Biochemist: The target is a DUF397 domain-containing protein from Actinomycetes: MNTPDPTRLKWRKSTHSDGNGGSCVEVADLTDGGAAVRDTKDKGAGPILWFTAAEWDAFLGGVKDGEFDQ

The starting design is a 76-residue minibinder: SLKHYERALARLIANLLRIIVRNLSAREAVRTIRLLYRVPRRNGTPRRVAARAVRRVLREFPGISPEVRKELEDYL

Co-folded model of the target and the binder:
């Protein structure tokens, strides 16, 4: 439909960004079931990848939990 | 700048690919990678930026299963 204003989204970190050297991403759940994802290292100023609900559901089904739960 | 944006985008895509490679069976990873490639395309990502992310992941995981490696390499 449309791209929400990122400054109005509720961002959460997927895992402890300082605890592993691996993935450091933030996720905001969208009302349509999709998600916005960005790199924590960019401190809100970096690029965003927008997932549709179907794309996000498929990604979560593969990855399961821990990385993006909450 | 545009170049800084593209490097940051490649880093983000690489982070997502790393999560897939670390956490999924080969079969699940192949399926998820195929779906994930649609996401950068839908978001207008130039192919060279996604390819940069793929090359980073291939360097980080030299022992990756053949099926997952092939799927990543098909994007280059």
């Amino acid at each position: 439909m449309n791209t929400p204003d990122p400054t109005r989204l509720k961002w959460r970190k997927s895992t402890h960004s300082d605890g592993n050297g691996g993935s450091c991403v933030e996720v905001a759940d969208l009302t349509d079931g999709g998600a916005a994802v960005r790199d924590t290292k960019d401190k809100g100023a970096g690029p965003i990848l927008w997932f549709t609900a179907a794309e996000w559901d498929a990604f979560l089904g593969g990855v399961k939990d821990g990385e993006f739960d909450q | 700048s545009l170049k800084h944006y593209e490097r940051a985008l490649a880093r983000l895509i690489a982070n997502l690919l790393r999560i897939i490679v670390r956490n999924l069976s080969a079969r699940e990873a192949v399926r998820t990678i195929r779906l994930l490639y649609r996401v950068p395309r839908r978001n207008g990502t130039p192919r060279r930026v996604a390819a940069r992310a793929v090359r980073r992941v291939l360097r980080e995981f030299p022992g990756i299963s053949p099926e997952v490696r092939k799927e990543l390499e098909d994007y280059l």

How does it sit on the target?

Structural biologist: It leans on two helices. In helix 1, Tyr5, Ala8 and Leu9 gather around target Pro47, Arg11 and Asn15 engage target Asp39, and Leu12, Leu16 and Ile20 cover a hydrophobic surface that includes target Val37, Leu49, Phe51 and Phe59. Helix 2 shares that surface and reaches target Trp50 and Glu55. All structures and outcomes here are computed, not measured.

Biochemist: Take L24R. The binder's Leu24, in a loop, rests against target Gly62 and Val63. What happens?

Structural biologist: The candidate comes out far behind in the prediction, so the starting design remains the parent, our best so far. No reliable binding arrangement emerges. A long, charged side chain probably fits poorly against this nonpolar stretch of target helix.

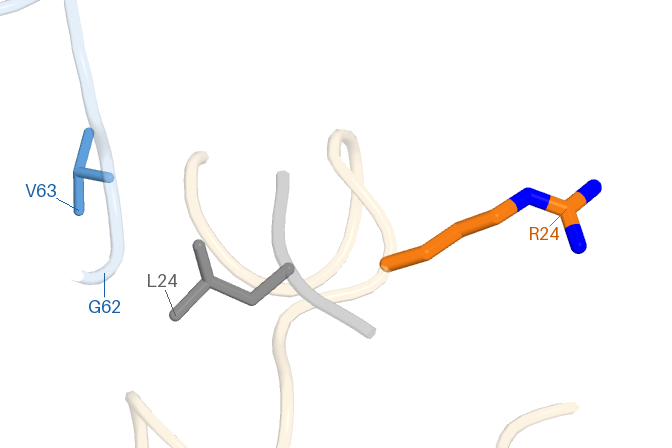
L24R is laid onto the parent's pose, with the old side chain gray, the new one orange, and target Gly62 and Val63 blue. The close-ups each come from a single predicted structure, whose polar contacts are dashed; the text goes by what most predictions agree on, which may be fewer bonds.

Biochemist: What about L12W? Leu12 in helix 1 touches target Val37, Arg38, Asp39 and Leu49.

Structural biologist: Computed binding goes down sharply, and the binder cannot be placed with confidence. Leucine is already closely surrounded on these target strands, so there may be no room for an indole ring.

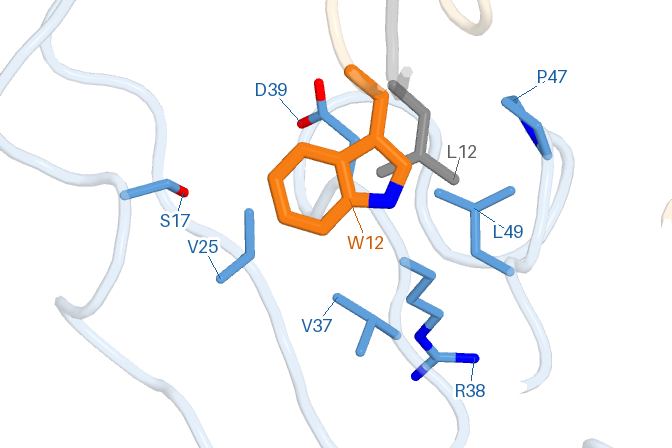
L12W is shown with target residues including Val37, Arg38, Asp39 and Leu49.

Biochemist: E71V changes a glutamate in binder helix 4 that has no consistent contact with the target.

Structural biologist: Computed binding is essentially unchanged, and the parent stays. Valine makes no lasting contact either, which probably explains the indifference.

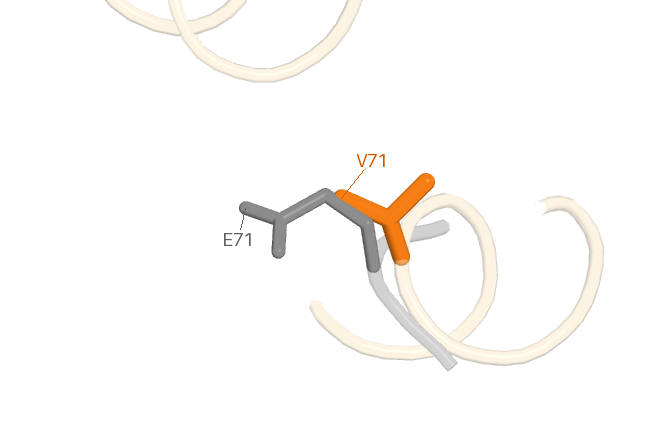
E71V is shown with no target residue near enough to draw.

Biochemist: And L16Y, where the helix 1 leucine lies against target Phe51?

Structural biologist: That is a far poorer predicted binder, with no dependable placement. Tyrosine adds bulk and brings a hydroxyl into hydrophobic surroundings, and either could be costly.

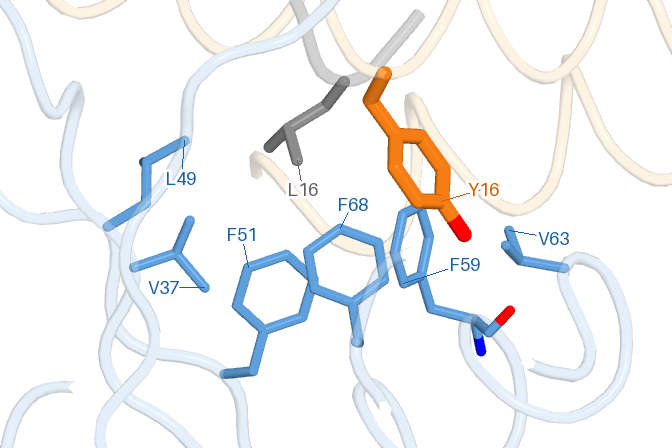
L16Y is overlaid on the parent's pose near target Val37, Leu49, Phe51 and Phe59.

Biochemist: How does R18K+N43D fare? Arg18 in helix 1 grazes target Gly21, Gly22 and Ser23. Asn43 in helix 2 touches target Leu49 and Trp50 and hydrogen-bonds to the Trp50 backbone.

Structural biologist: It comes out far behind in the prediction, without a convincing complex. I suspect the aspartate, which adds a charge and cannot donate a hydrogen bond as the amide can, but neither mutation is tested alone.

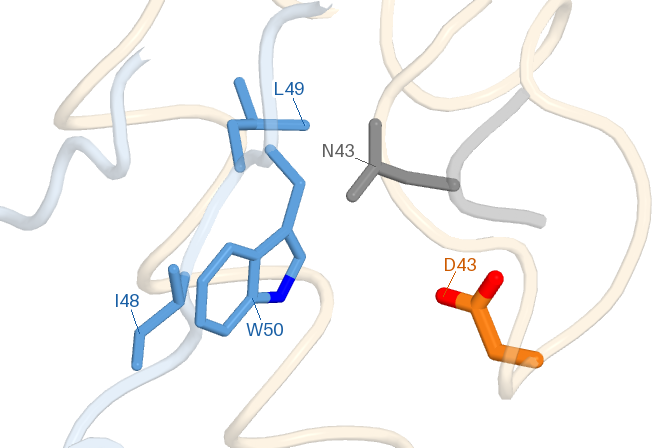
N43D is overlaid on the parent's pose beside target Ile48, Leu49 and Trp50.

Biochemist: R11M+L16A changes helix 1 twice. Arg11 forms salt bridges with target Asp39 and Asp42, while Leu16 meets target Phe51.

Structural biologist: Computed binding goes down steeply, and the binder's position becomes uncertain. Methionine cannot form salt bridges, and alanine covers much less hydrophobic surface than leucine. Either loss, or both, could be responsible.

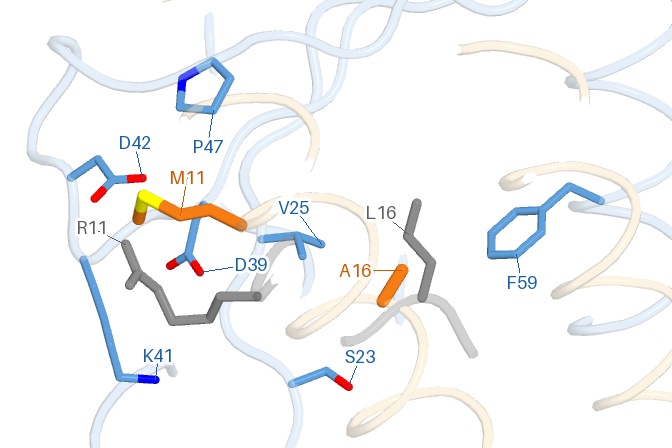
R11M+L16A is laid onto the parent's pose, with target residues including Asp39, Asp42 and Phe59.

Biochemist: What does N43Q do? This is again the binder asparagine bonded to the backbone of target Trp50.

Structural biologist: The modelled interface improves, and this candidate becomes the parent. Gln43 keeps the old contacts and adds a hydrogen bond to the backbone of target Ile48. Its extra methylene seems to let a neutral amide reach further along the strand. Elsewhere, binder Leu16, Ile19 and Pro40 gain contacts with target Val37, His16 and Leu49, respectively.

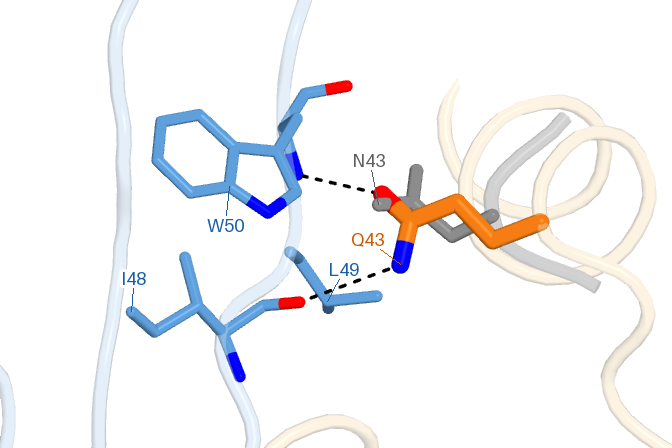
N43Q is shown beside target Ile48, Leu49 and Trp50.

Biochemist: On that parent, R22N replaces a helix 1 arginine that only brushes target His16 and Asp18.

Structural biologist: The two come out about level in the prediction, so the mutation is not kept. Asn22 has no stable partner, and binder Asn15 loses a contact with target Val25. Both the old contacts appear dispensable.

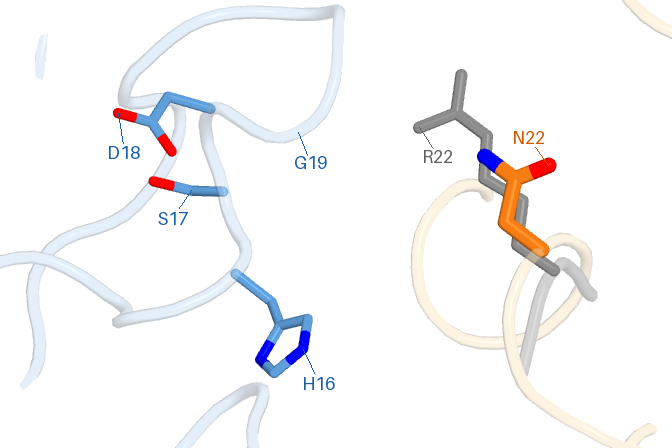
R22N is shown near target His16, Ser17, Asp18 and Gly19.

Biochemist: And L36F, at a helix 2 leucine that sits on target Phe51?

Structural biologist: Computed binding hardly moves, and leucine stays. The ring reaches target Leu49 as well as Phe51, but binder Asn15, Ile19 and Pro40 lose contacts with target Val25, His16 and Leu49. The gain and losses may cancel.

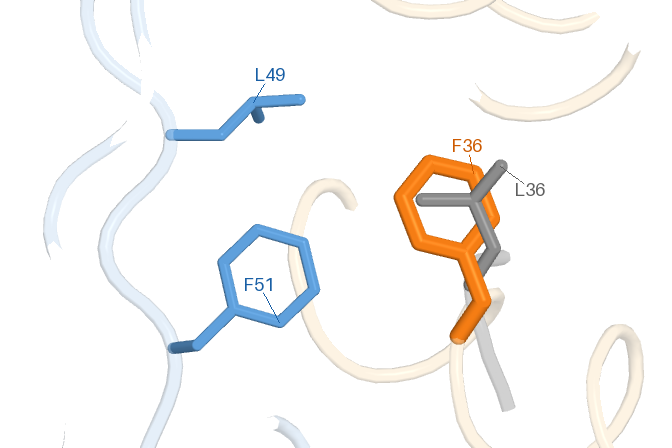
L36F is shown with target Leu49 and Phe51.

Biochemist: A8H enlarges the helix 1 alanine next to target Pro47. What follows?

Structural biologist: It is a comparable predicted binder, and the parent stands. His8 still touches target Pro47 and now hydrogen-bonds to target Asp42, while binder Asn15 slips off target Val25. A new hydrogen bond may do little more than repay the cost of displacing water.

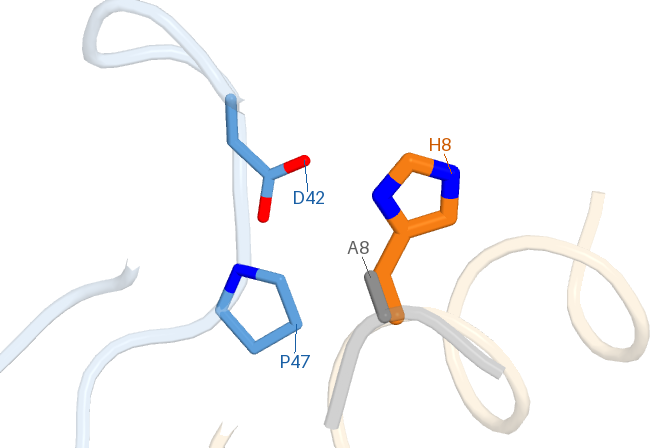
A8H is shown with target Asp42 and Pro47.

Biochemist: What about T32V? Thr32 in helix 2 leans on target Phe59.

Structural biologist: The modelled interface is neither better nor worse, so threonine remains. Valine, similar in shape, meets the same ring, though binder Asn15 and Ile19 lose touch with target Val25 and His16. The hydroxyl seems unimportant.

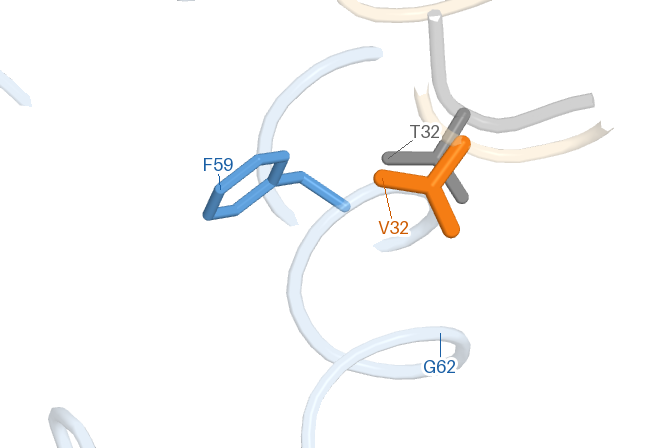
T32V is shown with target Phe59 and Gly62.

Biochemist: Consider L16W. In this parent, Leu16 contacts both Val37 and Phe51 of the target.

Structural biologist: The modelled interface deteriorates greatly. Trp16 keeps those partners and adds target Trp56 and Phe59, while binder Leu12 and Ile19 gain target Ile48 and Val25. However, binder Leu9 and Pro40 come off target Leu49, and binder Asn15 off target Val25. As with tyrosine, the ring may be too large, making its own contacts at the expense of the surrounding fit.

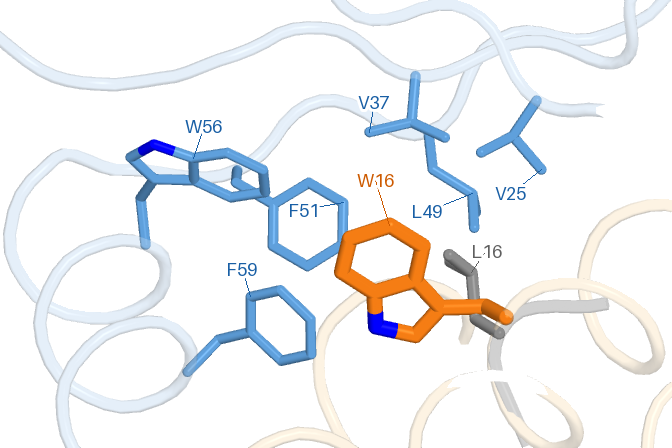
L16W is shown among target residues including Val37, Phe51, Trp56 and Phe59.

Biochemist: R22Q returns to the binder arginine that skims target His16 and Asp18.

Structural biologist: Computed binding holds about steady, and the parent is retained. Glutamine, like asparagine, finds no regular partner, suggesting a peripheral position. Binder Arg11 loses its salt bridge to target Asp39, and the contacts do not explain why that costs so little.

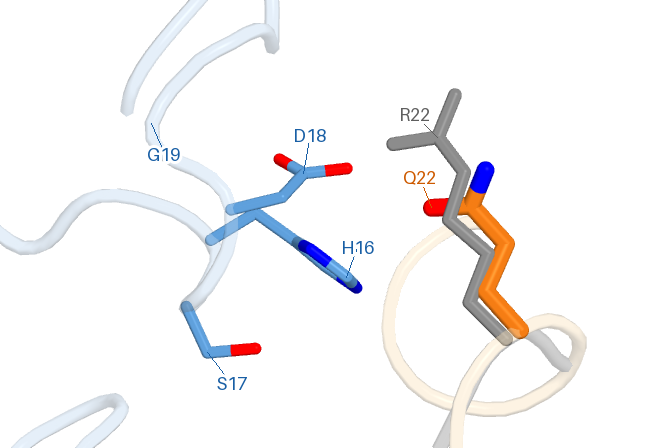
R22Q is shown near target His16, Ser17, Asp18 and Gly19.

Biochemist: How about I20V, shortening the helix 1 isoleucine on target Phe59?

Structural biologist: It roughly ties in the prediction and is not carried forward. Val20 scarcely reaches that ring, but binder Leu36 now touches it, perhaps compensating. Binder Val39 also loses contact with target Leu49.

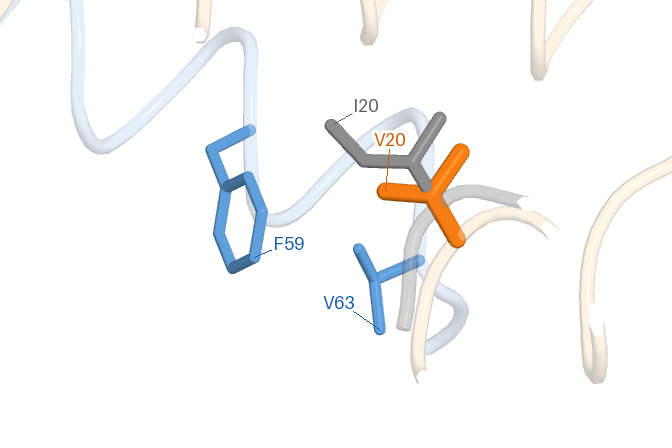
I20V is shown with target Phe59 and Val63.

Biochemist: And L24A, at the binder's loop leucine against target Gly62 and Val63?

Structural biologist: This is a better predicted binder and becomes the parent, with Gln43 retained. Ala24 only grazes target Gly62, while its neighbour Asn23 now settles against target Val63. A small residue may let the loop approach the target helix more comfortably, which also fits the arginine result.

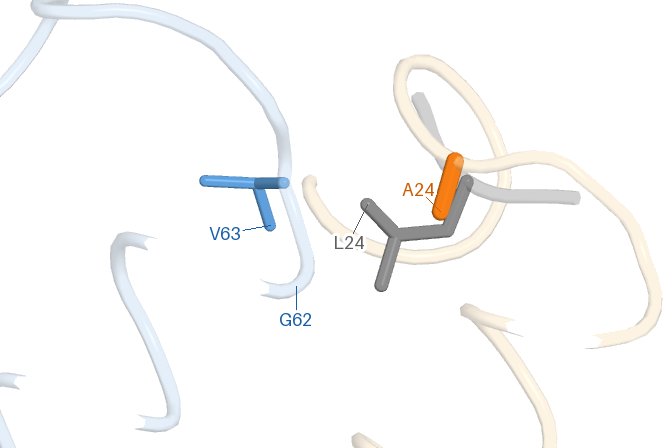
L24A is shown with target Gly62 and Val63.

Biochemist: What of A8R+Y37L? Binder Ala8 touches target Pro47, and Tyr37 in helix 2 has no persistent target contact.

Structural biologist: Computed binding goes up, and both mutations join the parent. Arg8 stays against target Pro47 and forms a salt bridge with target Asp42, while Leu37 remains without a steady partner. Binder Arg11 also no longer sits close to the like charge of target Lys41. Charge pairing could explain an advantage over histidine, which is usually neutral, but the effects of the two mutations cannot be separated.

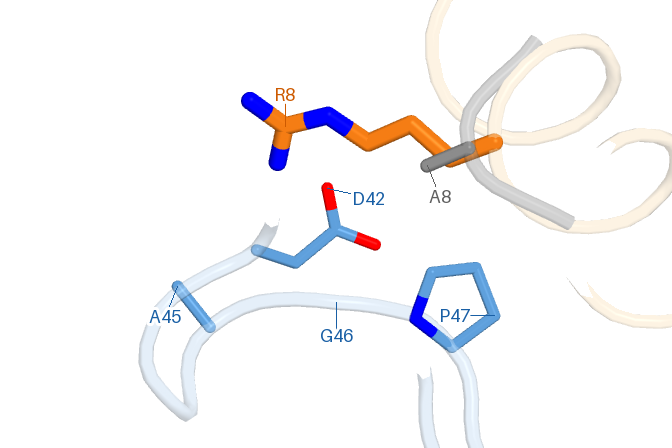
A8R is shown with target Asp42, Ala45, Gly46 and Pro47.

Biochemist: How does L16V+R42M compare? Binder Leu16 contacts target Val37 and Phe51. Arg42 in helix 2 hydrogen-bonds to the backbone of target Trp50 and pairs with target Glu55.

Structural biologist: It is a much poorer predicted binder, with no trustworthy docking, so the parent stays. Valine is shorter and less suited to a helix, and methionine cannot reproduce arginine's polar interactions. Either might account for the drop.

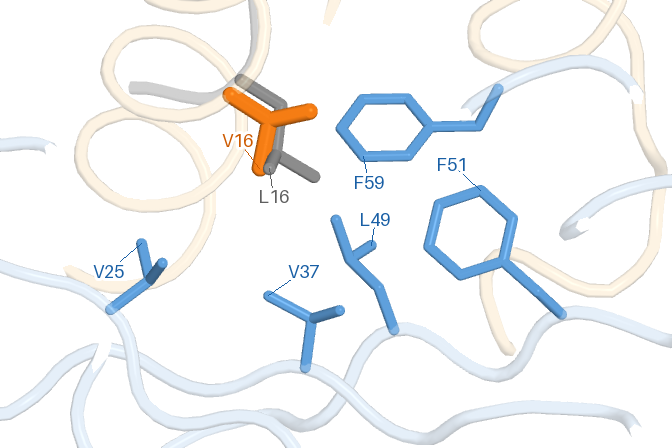
L16V is shown with target residues including Val37, Leu49, Phe51 and Phe59.

Biochemist: Which design is best overall?

Structural biologist: A8R+L24A+Y37L+N43Q comes out far ahead of the start in the prediction, with a confidently modelled interface. Its sequence is: SLKHYERRLARLIANLLRIIVRNASAREAVRTIRLLLRVPRRQGTPRRVAARAVRRVLREFPGISPEVRKELEDYL

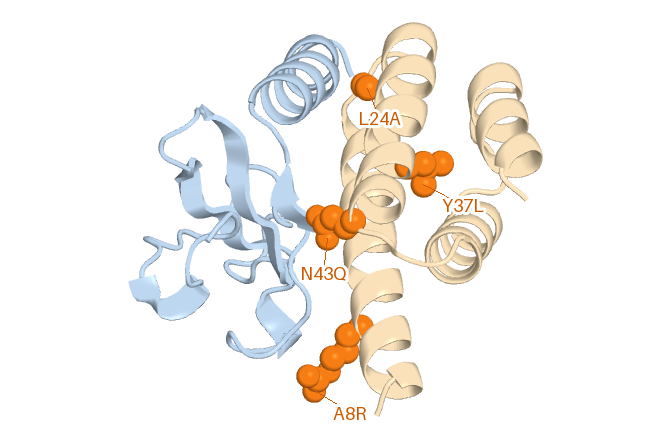
The whole final complex shows the target in pale blue and the binder in pale orange, with side chains that differ from the start as orange spheres.

Biochemist: So what does this target want from a binder?

Structural biologist: The predictions favor mostly aliphatic side chains over target Val37, Leu49, Phe51 and Phe59. Binder Leu12 and Leu16 are central, supported by Leu9, Ile20, Thr32, Leu35, Leu36, Val39 and Pro40. Around that core, they favor binder Gln43 for bonding to the backbone of target Ile48 and Trp50, and a small residue at binder position 24. The best design also meets target Asp39 and Asp42 with its Arg8, Arg11 and Asn15, and target Glu55 with its Arg42.

On the binder, the predictions argue against large aromatics at 12 or 16 and arginine at 24. Shrinking Leu16, removing Arg11 or Arg42, and placing aspartate at 43 also look risky, though that evidence comes only from paired mutations.